# Shaping a nanobody against a translation elongation factor-like protein

A loop tryptophan, followed by an arginine, a phenylalanine and a methionine, marks the site addressed here on a translation elongation factor-like protein from the Terrabacteria group. The structures are models, and computation alone decides whether a substitution strengthens, weakens or maintains binding.

Target sequence: MTEFQVQGIKVGNVEEFRWRFMDALIRLDMSLRVGDKVQIVGPDTDFRQTIRQIRVYHEKVKRGKPGQRVWVPVEEHVRPGDAVVVISRPEEGPRQRLGSA

Starting nanobody: QVQLAESGGGLVQAGGSLRLSCAASGRTFRIKFIGWFRQAPGKERDFVAGIKVRGGRKYYADSVKGRFTITRDNYKNTLYLQMDSLKPEDTAVYYCKGISYDEDGGDFDDVWGQGTLVTVSS

Backbone model:
């Protein structure tokens, strides 16, 4: 079991989960963006998903900011305390490739 | 739009069994998680059991584990709840609910069936 090795940047922790909406309230310490691929991990939780929607209160936003609590639809049951780790983030626009010397 | 219709409720003695059905119609491809909730008189609707459409992973509330079994028939778009070893505290209106979490831009909603009453007598 490799539960102790998490790669990426932890952005927050789950505070609540609602069966009625299949969503989690996440307290953010760092930005979370629509399009991010995250791993949600805890003692009983380990899965990955793409973030497709973020809500602050009832309003959809493209980015959750540090210090905010955000509602995020989740694909599996999550528990309070589970960590949310961004493991990849889509690039904004084209980039030149490294090594073009 | 999705429509959900529950059936199979009734009166049963404690220790007995019932099987609930929930027929889904309309834009059912949007449902990613579907489950059963129940509401006893004067109480909030509580989660009973659910199934993730992709992969079929099942979840149960602790109060029903080992007694209730959720299943889904993909061809009929029908969700079932087999309820065994029923207790008086299982008495409630049972609701079917679908959830989508892939909807961009919109609240996809609080889609419920109309409910089916289960009464468990001692």

Numbering runs sequentially along each chain and follows no antibody scheme. Initially, the binder's Phe33, Phe37, Phe47 and Tyr59 gather around the target's Trp19. Its Lys52 and Arg57 form salt bridges with target Glu76, while CDR3 reaches target Arg20, Phe21, Met22 and Lys60. Each step modifies the binder, starting from the baseline, the best design so far.

## CDR3 and the target's Met22 and Lys60

Step 1 puts serine in place of both Asp102 and Gly105. Checked in silico, the pair looks like a major downgrade. Asp102 only grazes target Arg52 in the baseline, and the Gly105 backbone hydrogen-bonds to target Lys60. The variant has no reliable pose, so neither serine can be singled out.

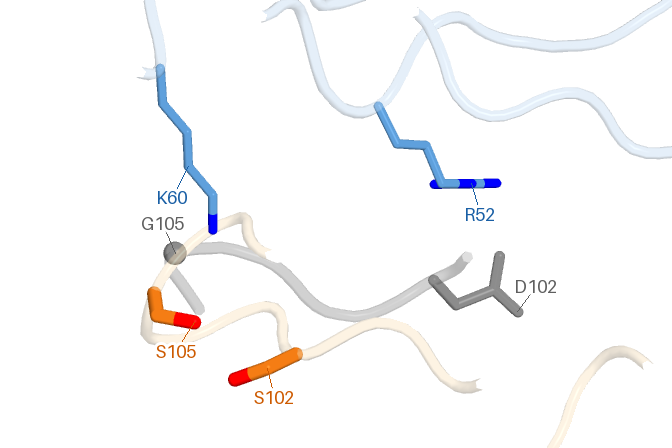
Serines in place of Asp102 and Gly105, overlaid on the baseline pose, with old side chains gray, new ones orange and target Arg52 and Lys60 blue. Here and below, any dashes link polar atoms that lie close in one sampled model; the description keeps to bonds found in a majority of the models.

Step 2 introduces phenylalanine in place of Ile99 and leucine in place of Gly105. Following these substitutions, the binder is predicted to bind more tightly. Phe99 retains isoleucine's packing on target Phe21 and Met22 and adds Arg20, plausibly through its broader surface. Leu105 gives up the Lys60 bond and finds no lasting partner. The pose shifts: binder Asp107 now pairs with Lys60, and Tyr101 and Phe108 rest on target Arg52 and Gln53 respectively, although Asp110 loses its salt bridge to Arg20. The credit cannot be divided, and both substitutions enter the baseline.

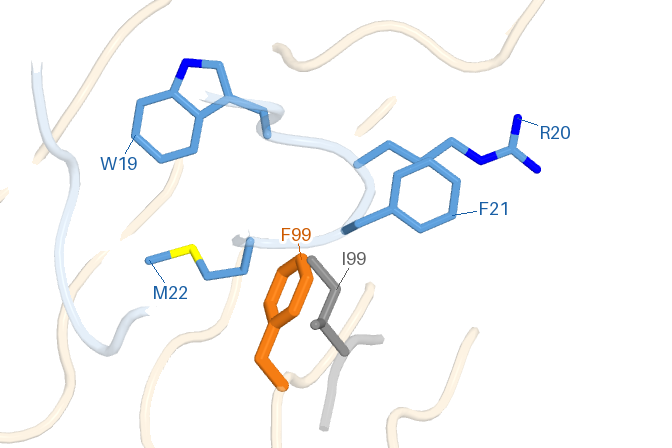
Phenylalanine in place of Ile99, with target Trp19, Arg20, Phe21 and Met22.

Step 3 tries tryptophan in place of Asp107, which lowers predicted affinity. The aspartate hydrogen-bonds to target Gln53 and balances the charge of Lys60. In a shifted pose, tryptophan instead lies against target Met22, Val74 and Glu75 and bonds to the Val74 backbone. These contacts apparently cannot replace the polar pair.

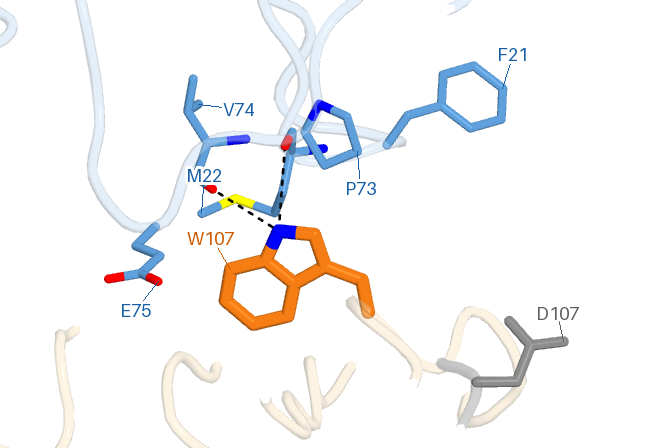
Tryptophan in place of Asp107, shown in the new pose with target Met22, Val74 and Glu75.

In step 4, glutamate in place of Phe99 leaves the modelled hold on the target much looser. Phenylalanine covers target Arg20, Phe21 and Met22, whereas the variant yields no trustworthy pose. Despite the nearby arginine, burying a charge on this largely nonpolar patch is probably costly.

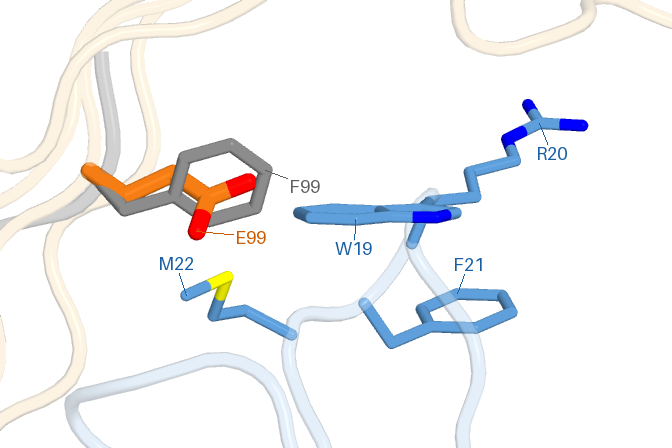
Glutamate in place of Phe99, overlaid on the baseline pose beside target Trp19 through Met22.

Step 5 checks glycine in place of Asp107, and in silico it looks like a downgrade. Glycine merely brushes target Gln53 and Pro73, with no side chain to reach Lys60. Binder Asp110 regains its salt bridge to target Arg20, but the result stays below the baseline. Since shrinking and enlarging position 107 both hurt, the missing carboxylate is a likely common cause.

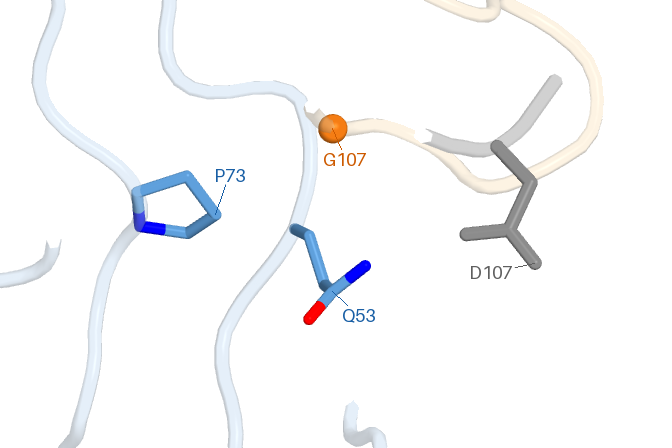
Glycine in place of Asp107, shown in the new pose with target Gln53 and Pro73.

## Around the target's Trp19, Lys60 and Glu76

Step 6 places proline at CDR1 position Phe33, after which the binder is expected to bind far less tightly. The phenyl ring lies against target Trp19 and Met22; proline holds neither. The pose moves, and binder Phe99 slips off Arg20 and Phe21. Lost aromatic packing may be responsible, perhaps compounded by proline's backbone constraints.

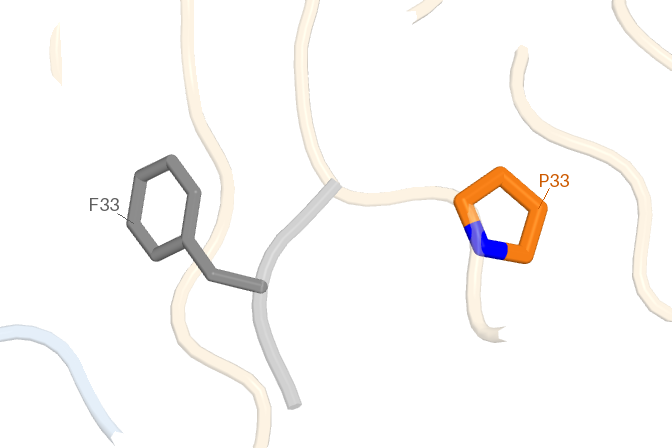
Proline in place of Phe33, shown in the new pose with no target residue close enough to draw.

Step 7 introduces tyrosine in place of Asp107, and predicted affinity falls sharply. The links to target Gln53 and Lys60 vanish, and tyrosine makes no persistent contact of its own. Neighboring Phe108 also leaves Gln53. A hydroxyl on a bulky ring seems a poor stand-in for a compact acid.

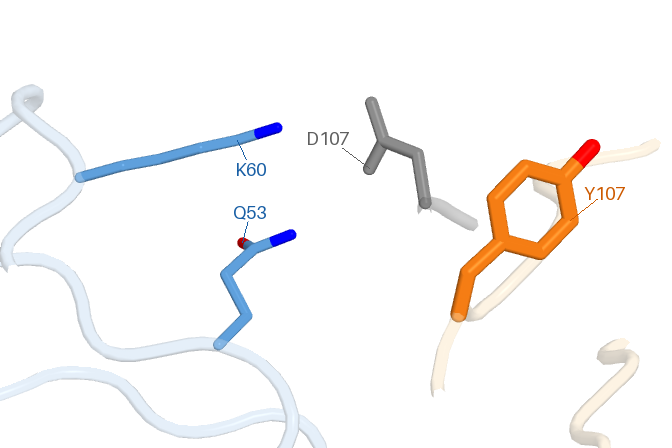
Tyrosine in place of Asp107, with target Gln53 and Lys60.

In step 8, alanine in place of CDR2's Lys52 tightens the computed hold. Lysine both packs and forms a salt bridge with target Glu76; alanine only packs. Meanwhile, binder Tyr59 gains a hydrogen bond to Glu76, Lys32 meets target Glu75, and Arg54 bonds to the backbone of target Arg48. Removing the long side chain may let its neighbors settle better, so even a salt bridge can be worth giving up. Ala52 joins the baseline.

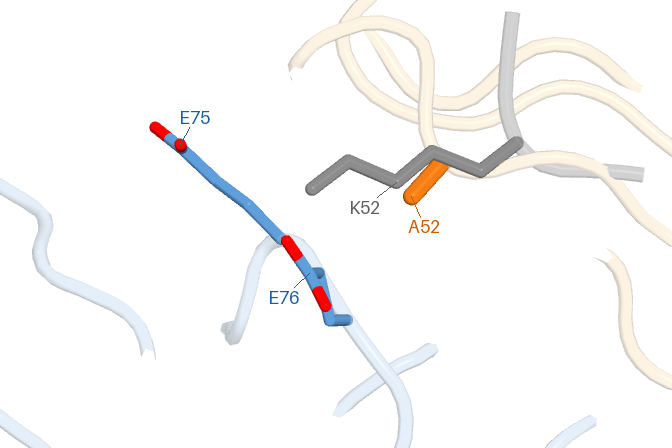
Alanine in place of Lys52, with target Glu75 and Glu76.

Step 9 combines valine in place of Phe33 with glutamine in place of Tyr59, which in silico looks like a severe downgrade. Valine loses target Trp19 and Met22. Glutamine still touches Trp19 and hydrogen-bonds to it and His77, but lacks tyrosine's bond to Glu76. The pose also shifts, bringing binder Arg57 near the like-charged target Arg79. Removing two rings around Trp19 is a plausible cause, though their shares are unknown.

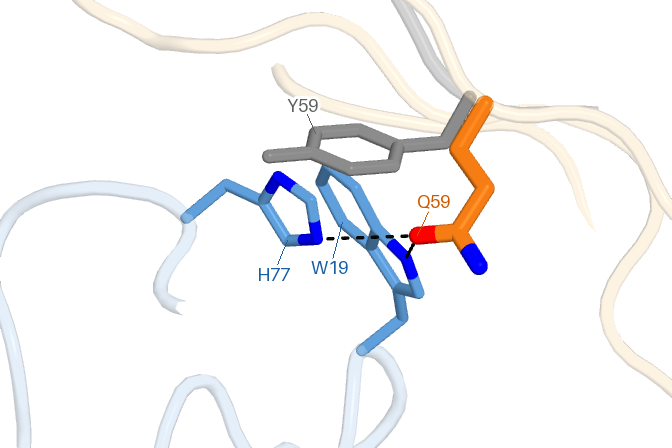
Glutamine in place of Tyr59, shown in the new pose with target Trp19 and His77.

## The target's stretch from Trp19 to Met22

Step 10 brings leucine in place of Phe99 and glutamate in place of Asp107. With both, the binder is predicted to bind much more weakly. Leucine keeps target Met22 but misses Arg20 and Phe21, while glutamate keeps the Lys60 salt bridge but misses Gln53. Each substitution looks conservative, yet each sheds contacts, and either could drive the decline.

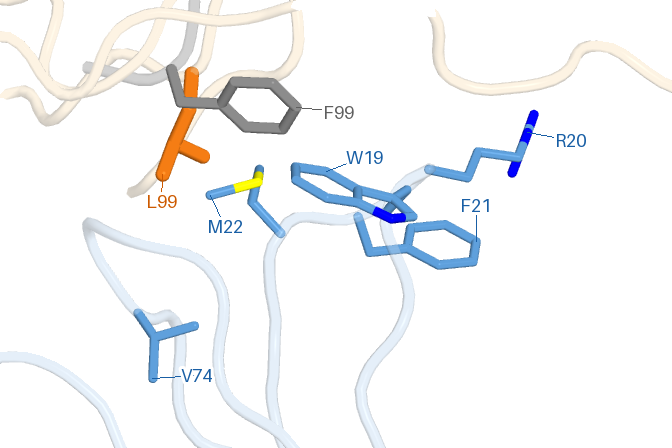
Leucine in place of Phe99, with target Trp19 through Met22 and Val74.

Step 11 tests asparagine in place of Asp110, and this raises predicted affinity. The baseline aspartate has no stable partner. Asparagine packs against target Phe21 and hydrogen-bonds to its backbone, which may reflect an amide's ability to donate hydrogen bonds and its lower cost of burial. Binder Lys97 gains a bond to the Trp19 backbone, while Phe99 now touches only Met22. Asn110 is carried forward.

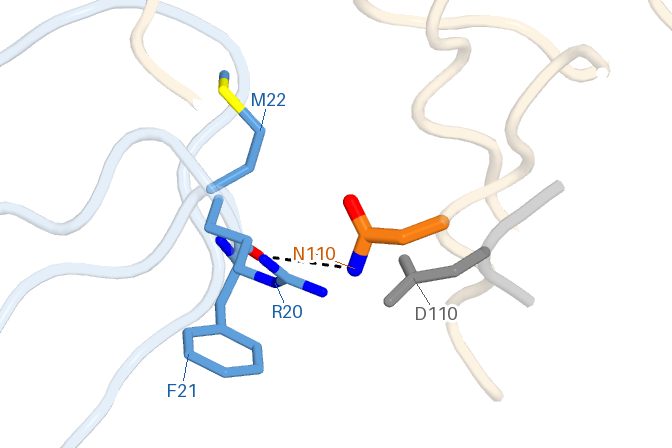
Asparagine in place of Asp110, with target Arg20, Phe21 and Met22.

In step 12, valine in place of Tyr59 and leucine in place of Phe99 leave the predicted hold far looser. In the baseline, Tyr59 spans target Trp19, Glu76 and His77, and Phe99 covers Met22. No dependable pose emerges for the variant. Both lost rings may matter, but this pairing cannot separate them.

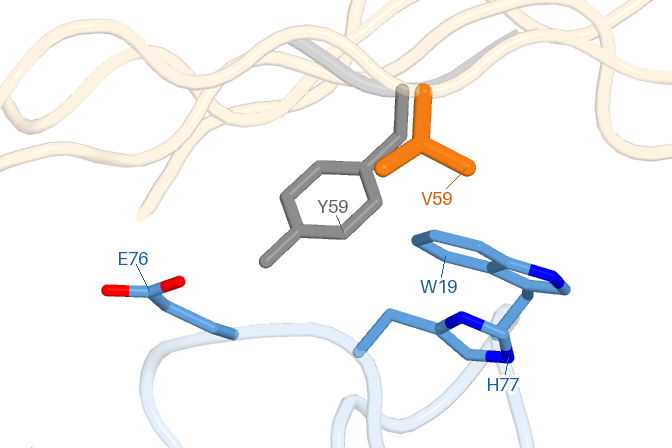
Valine in place of Tyr59, overlaid on the baseline pose with target Trp19, Glu76 and His77.

Step 13 checks methionine in place of Phe99, a downgrade in silico. Methionine preserves the packing on target Met22 and adds Glu75, so the contacts alone do not explain the loss. A rigid ring may simply fit better than a flexible chain.

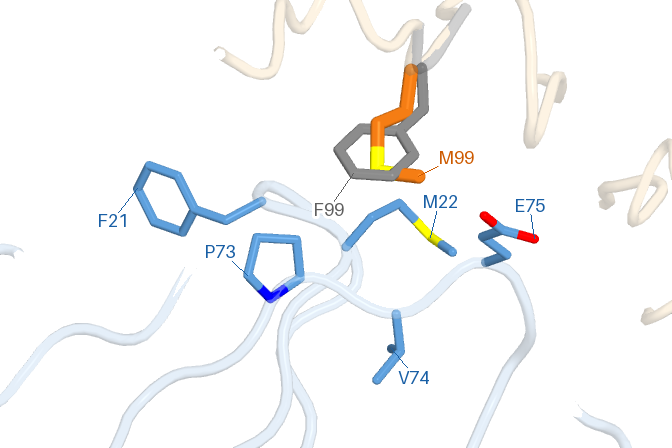
Methionine in place of Phe99, with target Phe21, Met22 and Pro73 through Glu75.

## The acidic rim at the target's Glu75 and Asp44

Step 14 puts arginine in place of Lys32, and the binder is expected to bind about as tightly as the baseline. Both residues lie against target Glu75, and arginine adds a salt bridge. Competition from water may make that bridge worth little. Lys32 stays.

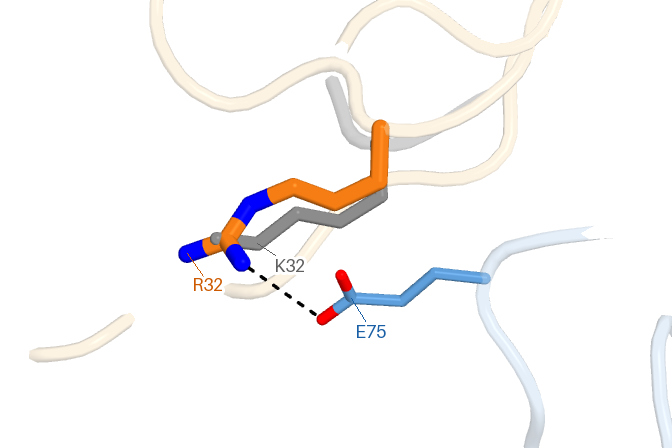
Arginine in place of Lys32, with target Glu75.

Step 15 tries lysine in place of Arg57, which keeps predicted affinity essentially unchanged. Either side chain hydrogen-bonds to the backbone of target Asp44, suggesting that both basic donors suit it. Elsewhere, binder Phe37 gains packing on target Arg20 and Asn110 loses its backbone bond to Phe21. Arg57 is retained.

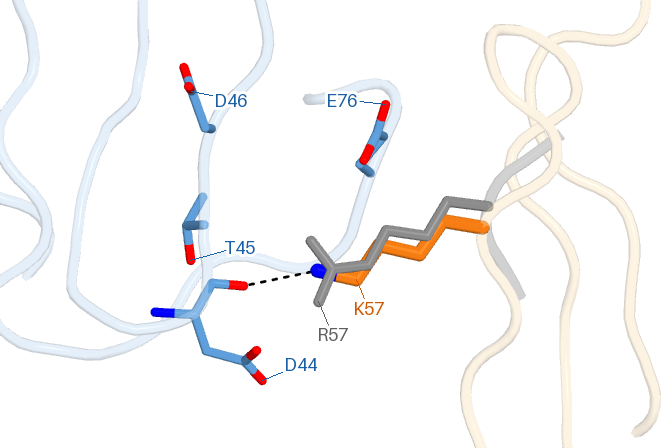
Lysine in place of Arg57, with target Asp44, Thr45, Asp46 and Glu76.

In step 16, arginine in place of Lys32 and tryptophan in place of Phe108 leave the modelled hold much as it is. Arginine again bridges to target Glu75 but also approaches the positive target Arg52. Tryptophan keeps target Pro73 and trades Arg52 and Gln53 for Glu75. Gains and losses may cancel, and neither substitution is adopted.

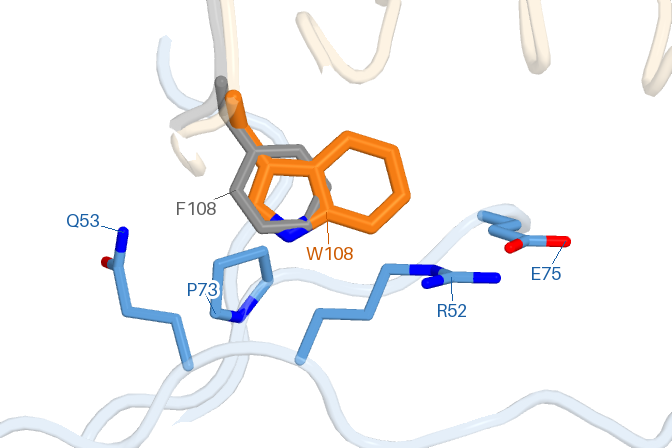
Tryptophan in place of Phe108, with target Arg52, Gln53, Pro73 and Glu75.

## What the target asks of a binder

The best design is the baseline from step 11, carrying Ala52, Phe99, Leu105 and Asn110. It is predicted to bind far better than the starting nanobody, with a confidently modelled interface.

Final sequence: QVQLAESGGGLVQAGGSLRLSCAASGRTFRIKFIGWFRQAPGKERDFVAGIAVRGGRKYYADSVKGRFTITRDNYKNTLYLQMDSLKPEDTAVYYCKGFSYDEDLGDFDNVWGQGTLVTVSS

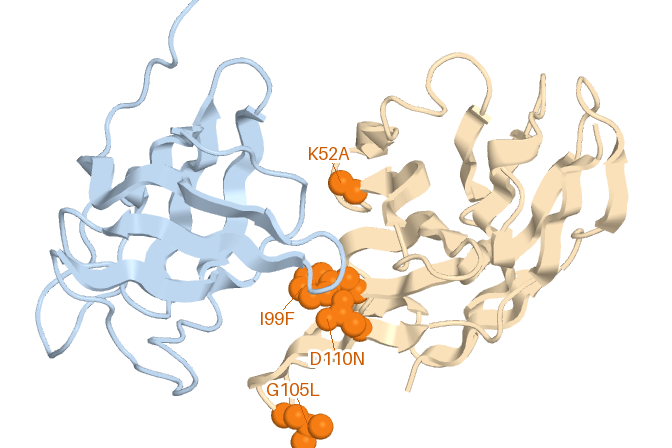
The final complex, with the target pale blue, the binder pale orange and side chains that differ from the start as orange spheres.

The predictions favor aromatic cover for the target's Trp19 and Met22, supplied by binder Phe33, Tyr59 and Phe99 with framework Phe37 and Phe47. They also favor aspartate at binder position 107 to engage both Gln53 and Lys60, a small residue at 52 beside Glu76, and a neutral amide at 110. Binder Asn110 and Lys97 together bond to the target backbone from Trp19 to Phe21. Lysine and arginine serve about equally at binder positions 32 and 57.

The models discourage a negative charge at binder position 99, glycine or bulky rings at 107, and replacing the rings at 33, 59 or 99, although Tyr59 is only ever changed alongside another residue. They also caution against valuing a salt bridge for its own sake, since adding one at position 32 brings no predicted gain and removing one at 52 accompanies an improvement.